Mutations in a nanobody designed against a Thermoactinomycetaceae response regulator

The target, a response regulator transcription factor or one domain of it, had the sequence: MEEHQVDLTPMERKVAIQIAKGKTNAEIADHLFISQRRVGQLISSIKRKWQVHSRVLIGMMALHLGWATLAIHPRTVEVLEKKVHVR

The starting binder, a nanobody (VHH), had the sequence: QVQLVESGGGLVQAGGTLKLSCAASGSTSGIYLMAWYRQAPGKQRELVASIVFGIFILYADSVKGRFTISKDNAENTLYLRMNSLKPEDTAVYYCKAGAISRGKVYAYWGQGTQVTVSS

This is the structural model for those sequences.
């Protein structure tokens, strides 16, 4: 029986949060001051670490982890970012 | 905190069928991923099939149309039905779970079950 903690780097976590907010790779690159190619590399790494096969699933994981939350109102839907501890 | 026990492996002739089981126990409520991997002698462990969030299913190209992954939520058991087995399917098959607990992500592996397909 094996148990292994799976950790994202701080930059990978920031990317996952932005994906949950519905951002494009270009928007993430601008927000984090990195290249779009680097954003793609980070997304590939998150997919490998979490064993999820799509960017939608990265967003869903960030919501389940509480790194971002949904505020649902009859007229509006938005994703709220919770305060989290950086590891 | 999650224990995984595989069963159902064995020796089968090419063209045959096997059904693998993986019983999950312990703190299973946070499981977001269950998957089957396999490792043949001298090769890297590879994904065979996965279920994410209970509804997003993925198969390796080499098993599409022949293998079916499913999960019985009442029994907390993951299955892999393997039809039209080929000698190249010979491997140790491992169950994997990914789980969220207290804001963190954990991976768990079973001990594996041998599948041998003779020609």
């Amino acid at each position: 029986m094996e148990e292994h903690q799976v950790d994202l780097t701080p930059m990978e976590r920031k990317v996952a949060i932005q994906i949950a907010k519905g951002k494009t790779n270009a928007e993430i690159a601008d927000h984090l001051f990195i290249s779009q190619r680097r954003v793609g590399q980070l997304i590939s790494s998150i997919k490998r670490k979490w064993q999820v096969h799509s960017r939608v699933l990265i967003g869903m994981m960030a919501l389940h982890l509480g790194w971002a939350t949904l505020a649902i109102h009859p007229r509006t839907v938005e994703v709220l970012e919770k305060k989290v501890h950086v590891r | 905190q999650v224990q995984l026990v595989e069963s159902g492996g064995g020796l089968v002739q090419a063209g045959g069928t096997l059904k693998l089981s993986c019983a999950a126990s312990g703190s299973t409520s946070g499981i977001y991923l269950m998957a089957w991997y396999r490792q043949a002698p001298g090769k890297q462990r590879e994904l065979v099939a996965s279920i994410v969030f209970g509804i997003f299913i993925l198969y390796a190209d080499s098993v599409k149309g022949r293998f079916t992954i499913s999960k019985d939520n009442a029994e907390n058991t993951l299955y892999l039905r393997m039809n039209s087995l080929k000698p190249e399917d010979t491997a140790v098959y491992y169950c994997k779970a990914g789980a969220i607990s207290r804001g963190k992500v954990y991976a768990y592996w079973g001990q594996g079950t041998q599948v041998t397909v003779s020609s």

The site on the target combined the N-terminal segment from Met1 to Val6 with helical and loop residues between Lys49 and Trp67. The binder's CDR3 ran alongside the N-terminal segment, pairing backbone to backbone, while CDR1 and CDR2 covered the surface around target Trp50, Leu57 and Met61. Residues were numbered sequentially along each chain, not by an antibody scheme. All structures and binding effects were computed, not measured. Each variant was compared with its parent, the best design up to that point.

Y106Q replaced a CDR3 tyrosine that lay against target Glu3 and Gln5. Relative to the parent, it was predicted to disfavor complex formation. No reliable pose emerged, but a flexible glutamine may have covered this segment less well than a flat ring.

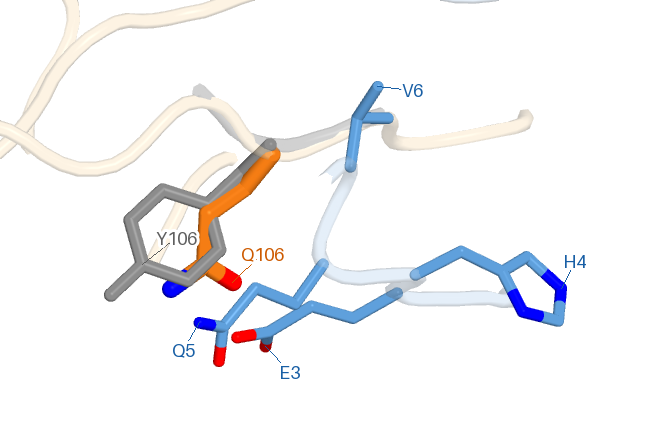
Y106Q beside target Glu3, His4, Gln5 and Val6, with the old side chain gray, the new one orange and target residues blue. These views use one predicted model apiece and draw its polar contacts as dashes; some don't hold up in repeat predictions, and the text doesn't count them.

Y32A+I100W changed two loops. In CDR1, Tyr32 had hydrogen-bonded to the backbone of target Trp50 and touched Met61; in CDR3, Ile100 had rested on target Met61, His64 and Leu65. The variant showed greatly reduced predicted binding. Its pose was uncertain, and the lost hydroxyl, the added bulk or both could have been responsible.

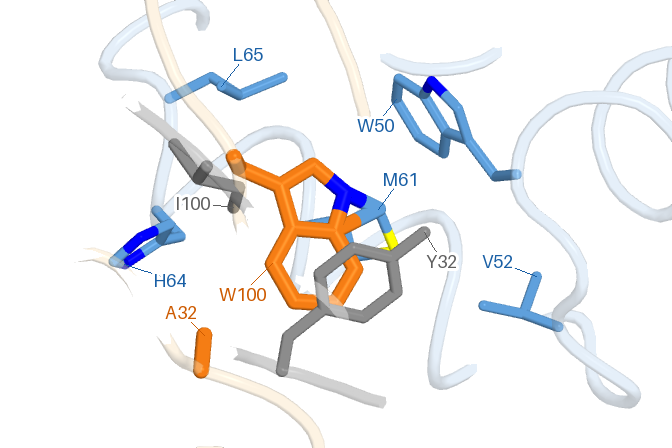
Y32A+I100W with target Trp50, Met61, His64 and Leu65.

Y106F+A107Q removed the hydroxyl from the ring lying on target Glu3 and Gln5 and lengthened the neighboring alanine, whose backbone bonded to target His4. The pair made predicted binding stronger and was carried forward. Phe106 kept the ring contacts. Gln107 kept the backbone bond, touched target Val6 and hydrogen-bonded to the backbone of target Lys49, while binder Tyr108 gained a hydrogen bond to target Glu3. Bridging the two parts of the site plausibly helped, although neither mutation was tested alone.

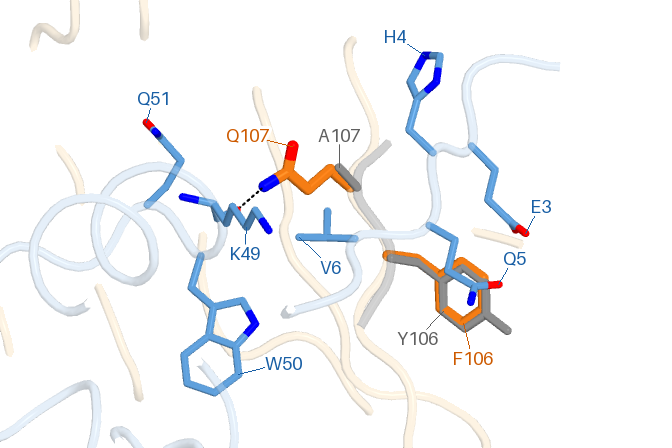
Y106F+A107Q with target Glu3, His4, Gln5, Val6 and Lys49.

L33V+Q107W shortened a CDR1 leucine that grazed target Trp50 and Gln51 and replaced the glutamine linking target His4, Val6 and Lys49. This variant was predicted to be a much weaker binder than its parent. Val33 only brushed Gln51. Trp107 kept the backbone bond and lay against target His4, Trp50 and Gln51, but the Lys49 bond vanished, and binder Val105 lost contact with target Val6, Trp50 and Leu65. The indole may have pushed CDR3 out of place, though its effect was not isolated.

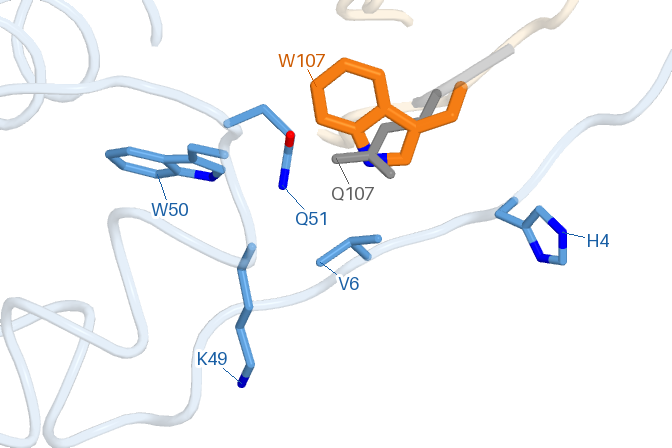
Q107W with target His4, Val6, Lys49, Trp50 and Gln51.

L58M exchanged a CDR2 leucine that touched target His53. Modelled binding was essentially unchanged, and the parent was retained. Methionine made the same contact, suggesting that either nonpolar side chain served.

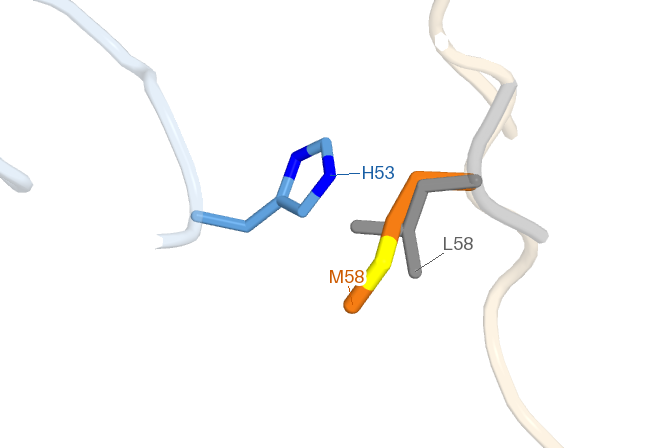
L58M beside target His53.

S101R altered a CDR3 serine with no persistent target contact. The mutation boosted predicted affinity and entered the parent. Arg101 formed a salt bridge with target Glu3, probably because its long, positively charged side chain could reach a carboxylate that serine could not.

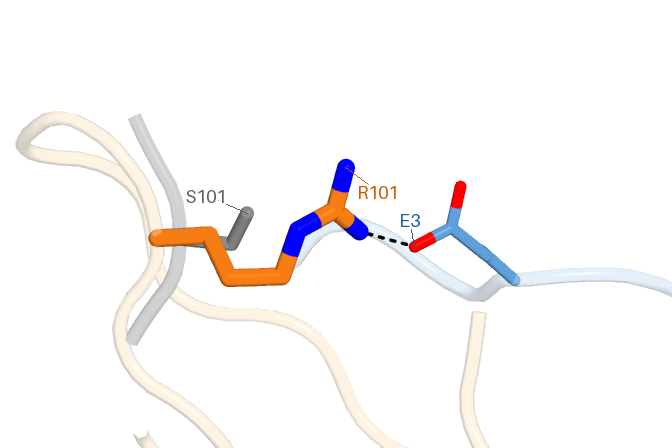
S101R beside target Glu3.

I100Y replaced the isoleucine, which in this parent sat on target Met61 and Leu65. It appeared in the model to strongly disfavor complex formation. Tyrosine touched the same two residues, so the contacts did not explain the loss. A compact aliphatic group may simply have fitted better.

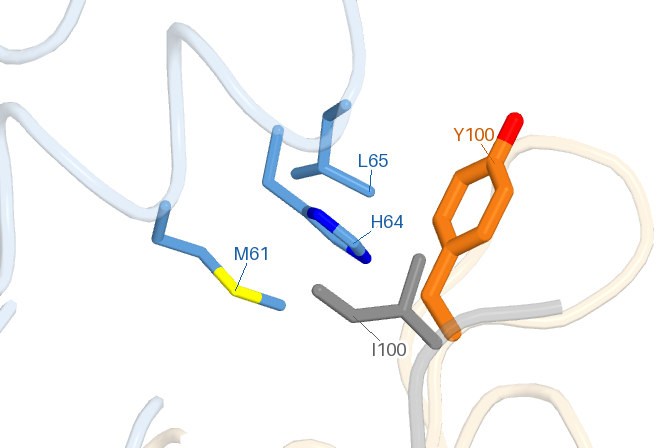
I100Y with target Met61, His64 and Leu65.

Y32R put a cation in place of the tyrosine that bonded to the target Trp50 backbone and touched Met61. The variant showed sharply reduced computed binding. Arg32 made neither contact and only skimmed target His64, while binder Lys96 came to rest on target Gln51. Arginine can donate hydrogen bonds, but apparently lacked the right geometry here.

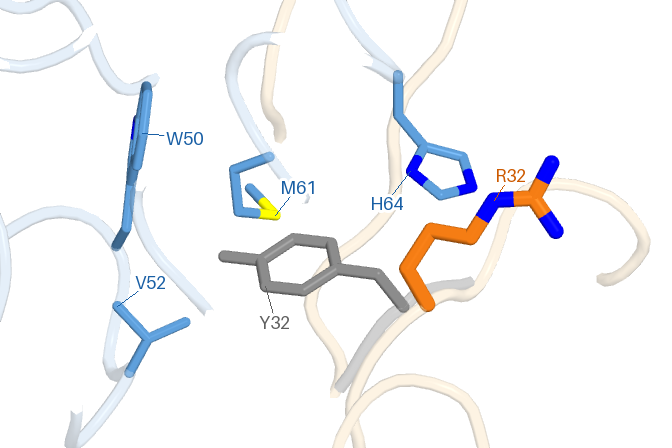
Y32R with target Trp50, Met61 and His64.

Y32V swapped the same tyrosine, with its Trp50 and Met61 contacts, for a small nonpolar residue. This made predicted binding much weaker. Val32 touched only target His64, consistent with a side chain that had neither the reach nor the hydroxyl for the original interactions.

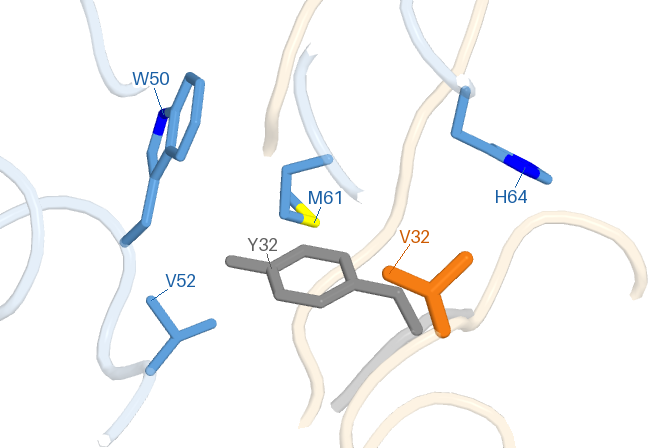
Y32V with target Trp50, Met61 and His64.

V52I enlarged a binder CDR2 valine that contacted target Leu57. It was predicted to be about as effective a binder as the parent and was not adopted. Ile52 touched both Leu57 and the target's own Val52, so the extra carbon seemed to fit without adding much.

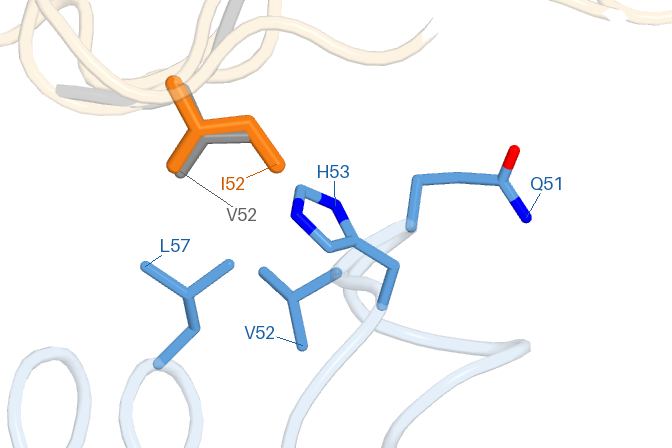
V52I with target Val52 and Leu57.

Y32L offered a larger aliphatic residue than valine in place of the tyrosine contacting target Trp50 and Met61. The variant showed far poorer modelled binding. Leucine likewise touched only target His64, suggesting that hydrophobicity alone could not replace a ring carrying a hydroxyl.

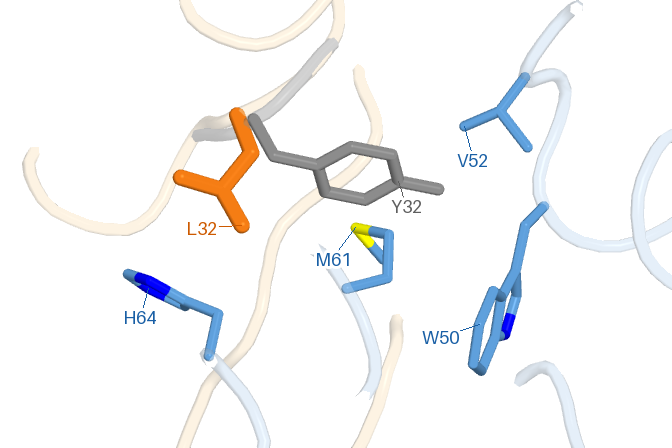
Y32L with target Trp50, Met61 and His64.

F106G removed the side chain covering target Glu3 and Gln5. The mutation severely compromised predicted affinity, and no dependable pose was obtained. Glycine offered no packing surface and may also have loosened the stretch of CDR3 that paired with the target backbone.

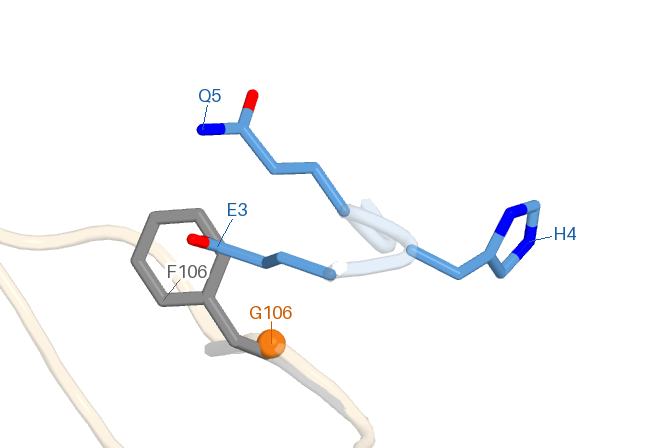
F106G with target Glu3, His4 and Gln5.

Y32E+L33W replaced the tyrosine bonded to target Trp50 and the adjacent leucine, which lay on target Gln51. Relative to the parent, the pair was predicted to strongly disfavor complex formation. The pose was unresolved. Given the earlier single mutations, losing Tyr32 could have been enough, leaving the effect of Trp33 unknown.

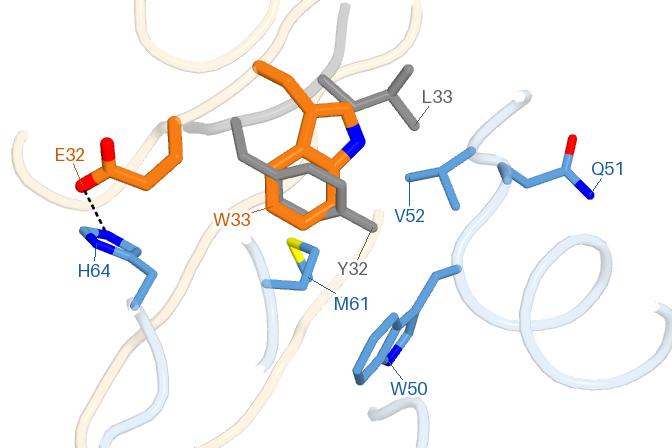
Y32E+L33W with target Trp50, Gln51 and Met61.

F53L+L58D changed two CDR2 residues: Phe53, which spanned target Leu57, Met60, Met61 and His64, and Leu58, which touched target His53. The variant showed greatly reduced predicted binding. Leu53 reached only Met60 and His64, Asp58 stayed against His53, and binder Lys96 gained a hydrogen bond to target Gln51. Poorer coverage of the hydrophobic helix was a likely cause, but the new negative charge may also have contributed.

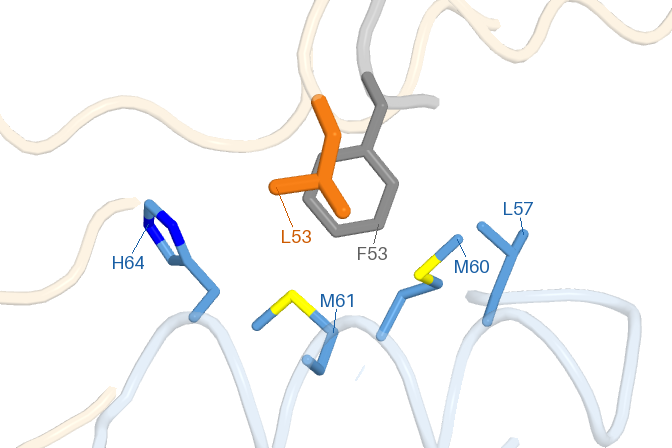
F53L with target Leu57, Met60, Met61 and His64.

L33A+F106Q trimmed the leucine on target Gln51 and replaced the ring on target Glu3 and Gln5. Together they made computed binding much weaker. Ala33 still touched Gln51, but Gln106 kept only Gln5. Binder Tyr37 lost its hydrogen bond to Gln51 and binder Val105 left target Val6; new contacts from binder Lys96 and Lys104 apparently did not compensate. The result agreed with a preference for a ring at 106, although L33A may have shared the cost.

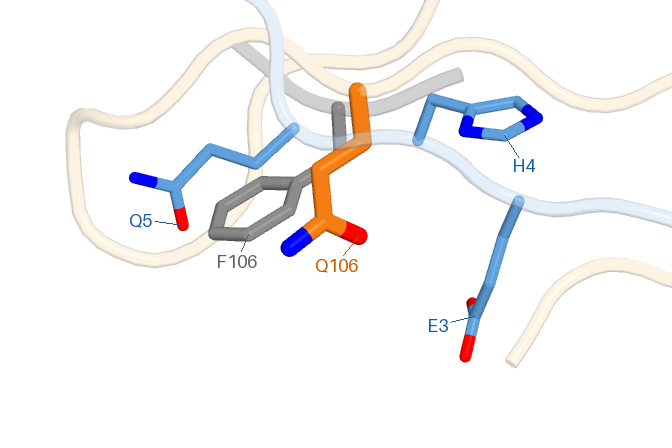
F106Q with target Glu3, His4 and Gln5.

Y108K replaced a CDR3 tyrosine that lay against target Glu3 and hydrogen-bonded to it. The variant was predicted to be a stronger binder and became the parent. Lys108 extended along target Met1, Glu2 and Glu3 and hydrogen-bonded to the Met1 backbone. New hydrogen bonds also joined the binder Val2 backbone to target Glu3, and binder Gln107 to the target Trp50 backbone. A flexible cation probably suited this acidic stretch, even though it formed no salt bridge.

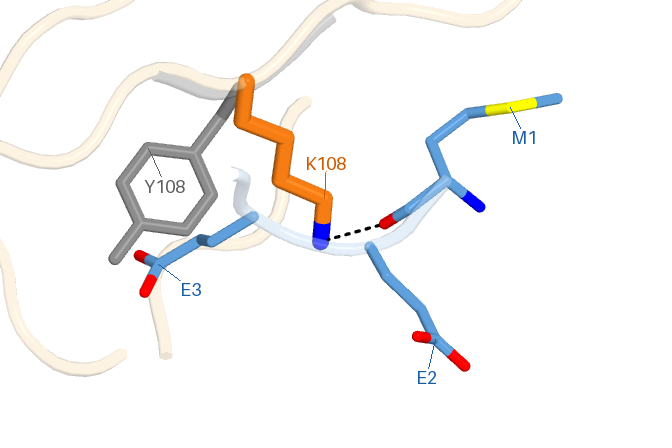
Y108K with target Met1, Glu2 and Glu3.

V105Y+F106H altered adjacent CDR3 residues. Val105 had paired its backbone with target Val6 and nestled among Val6, Trp50, Met61 and Leu65, while Phe106 covered target Glu3 and Gln5. The variant showed far poorer predicted binding. Tyr105 lost all of these valine contacts and lay on target His4 and Gln51 instead, and His106 kept only Glu3. Binder Gln1, Val2 and Tyr37 also lost contacts. Tyrosine was probably too large for the hydrophobic pocket, though the two mutations were not separated.

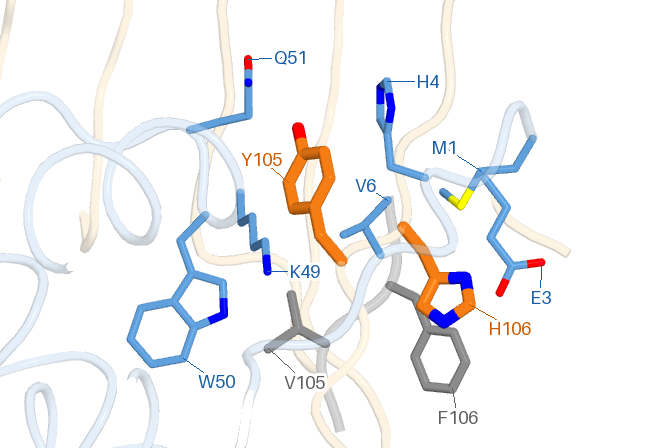
V105Y+F106H with target Glu3, His4, Val6, Trp50 and Gln51.

The best design carried S101R+Y106F+A107Q+Y108K. It had a confidently modelled interface and was predicted to bind far better than the starting nanobody. Its sequence was: QVQLVESGGGLVQAGGTLKLSCAASGSTSGIYLMAWYRQAPGKQRELVASIVFGIFILYADSVKGRFTISKDNAENTLYLRMNSLKPEDTAVYYCKAGAIRRGKVFQKWGQGTQVTVSS

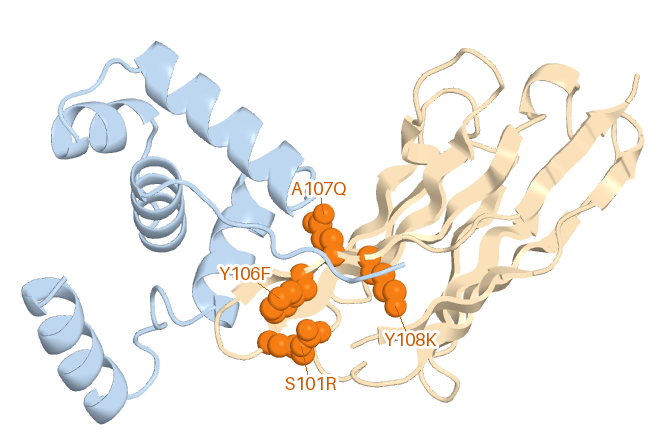
The final complex, with the target pale blue, the binder pale orange and side chains that differ from the start as orange spheres.

Overall, the predictions favored a binder that paired CDR3 with the target's N-terminal segment while covering the hydrophobic surface around target Trp50, Leu57, Met61 and Leu65. That surface was best served by tyrosine at binder position 32, bonded to the Trp50 backbone, and by compact isoleucine at 100. Combined mutations pointed less directly to valine at 105 and phenylalanine at 53. Along the acidic N-terminal segment, the predictions favored long cations at binder positions 101 and 108, a phenyl ring at 106 and probably glutamine at 107, which reached the backbone of target Lys49 and Trp50. Binder positions 52 and 58 tolerated conservative nonpolar changes without gain. The changes to avoid were replacing Tyr32, removing the ring at 106, and placing a large aromatic residue at 100 or, less certainly, at 105 or 107.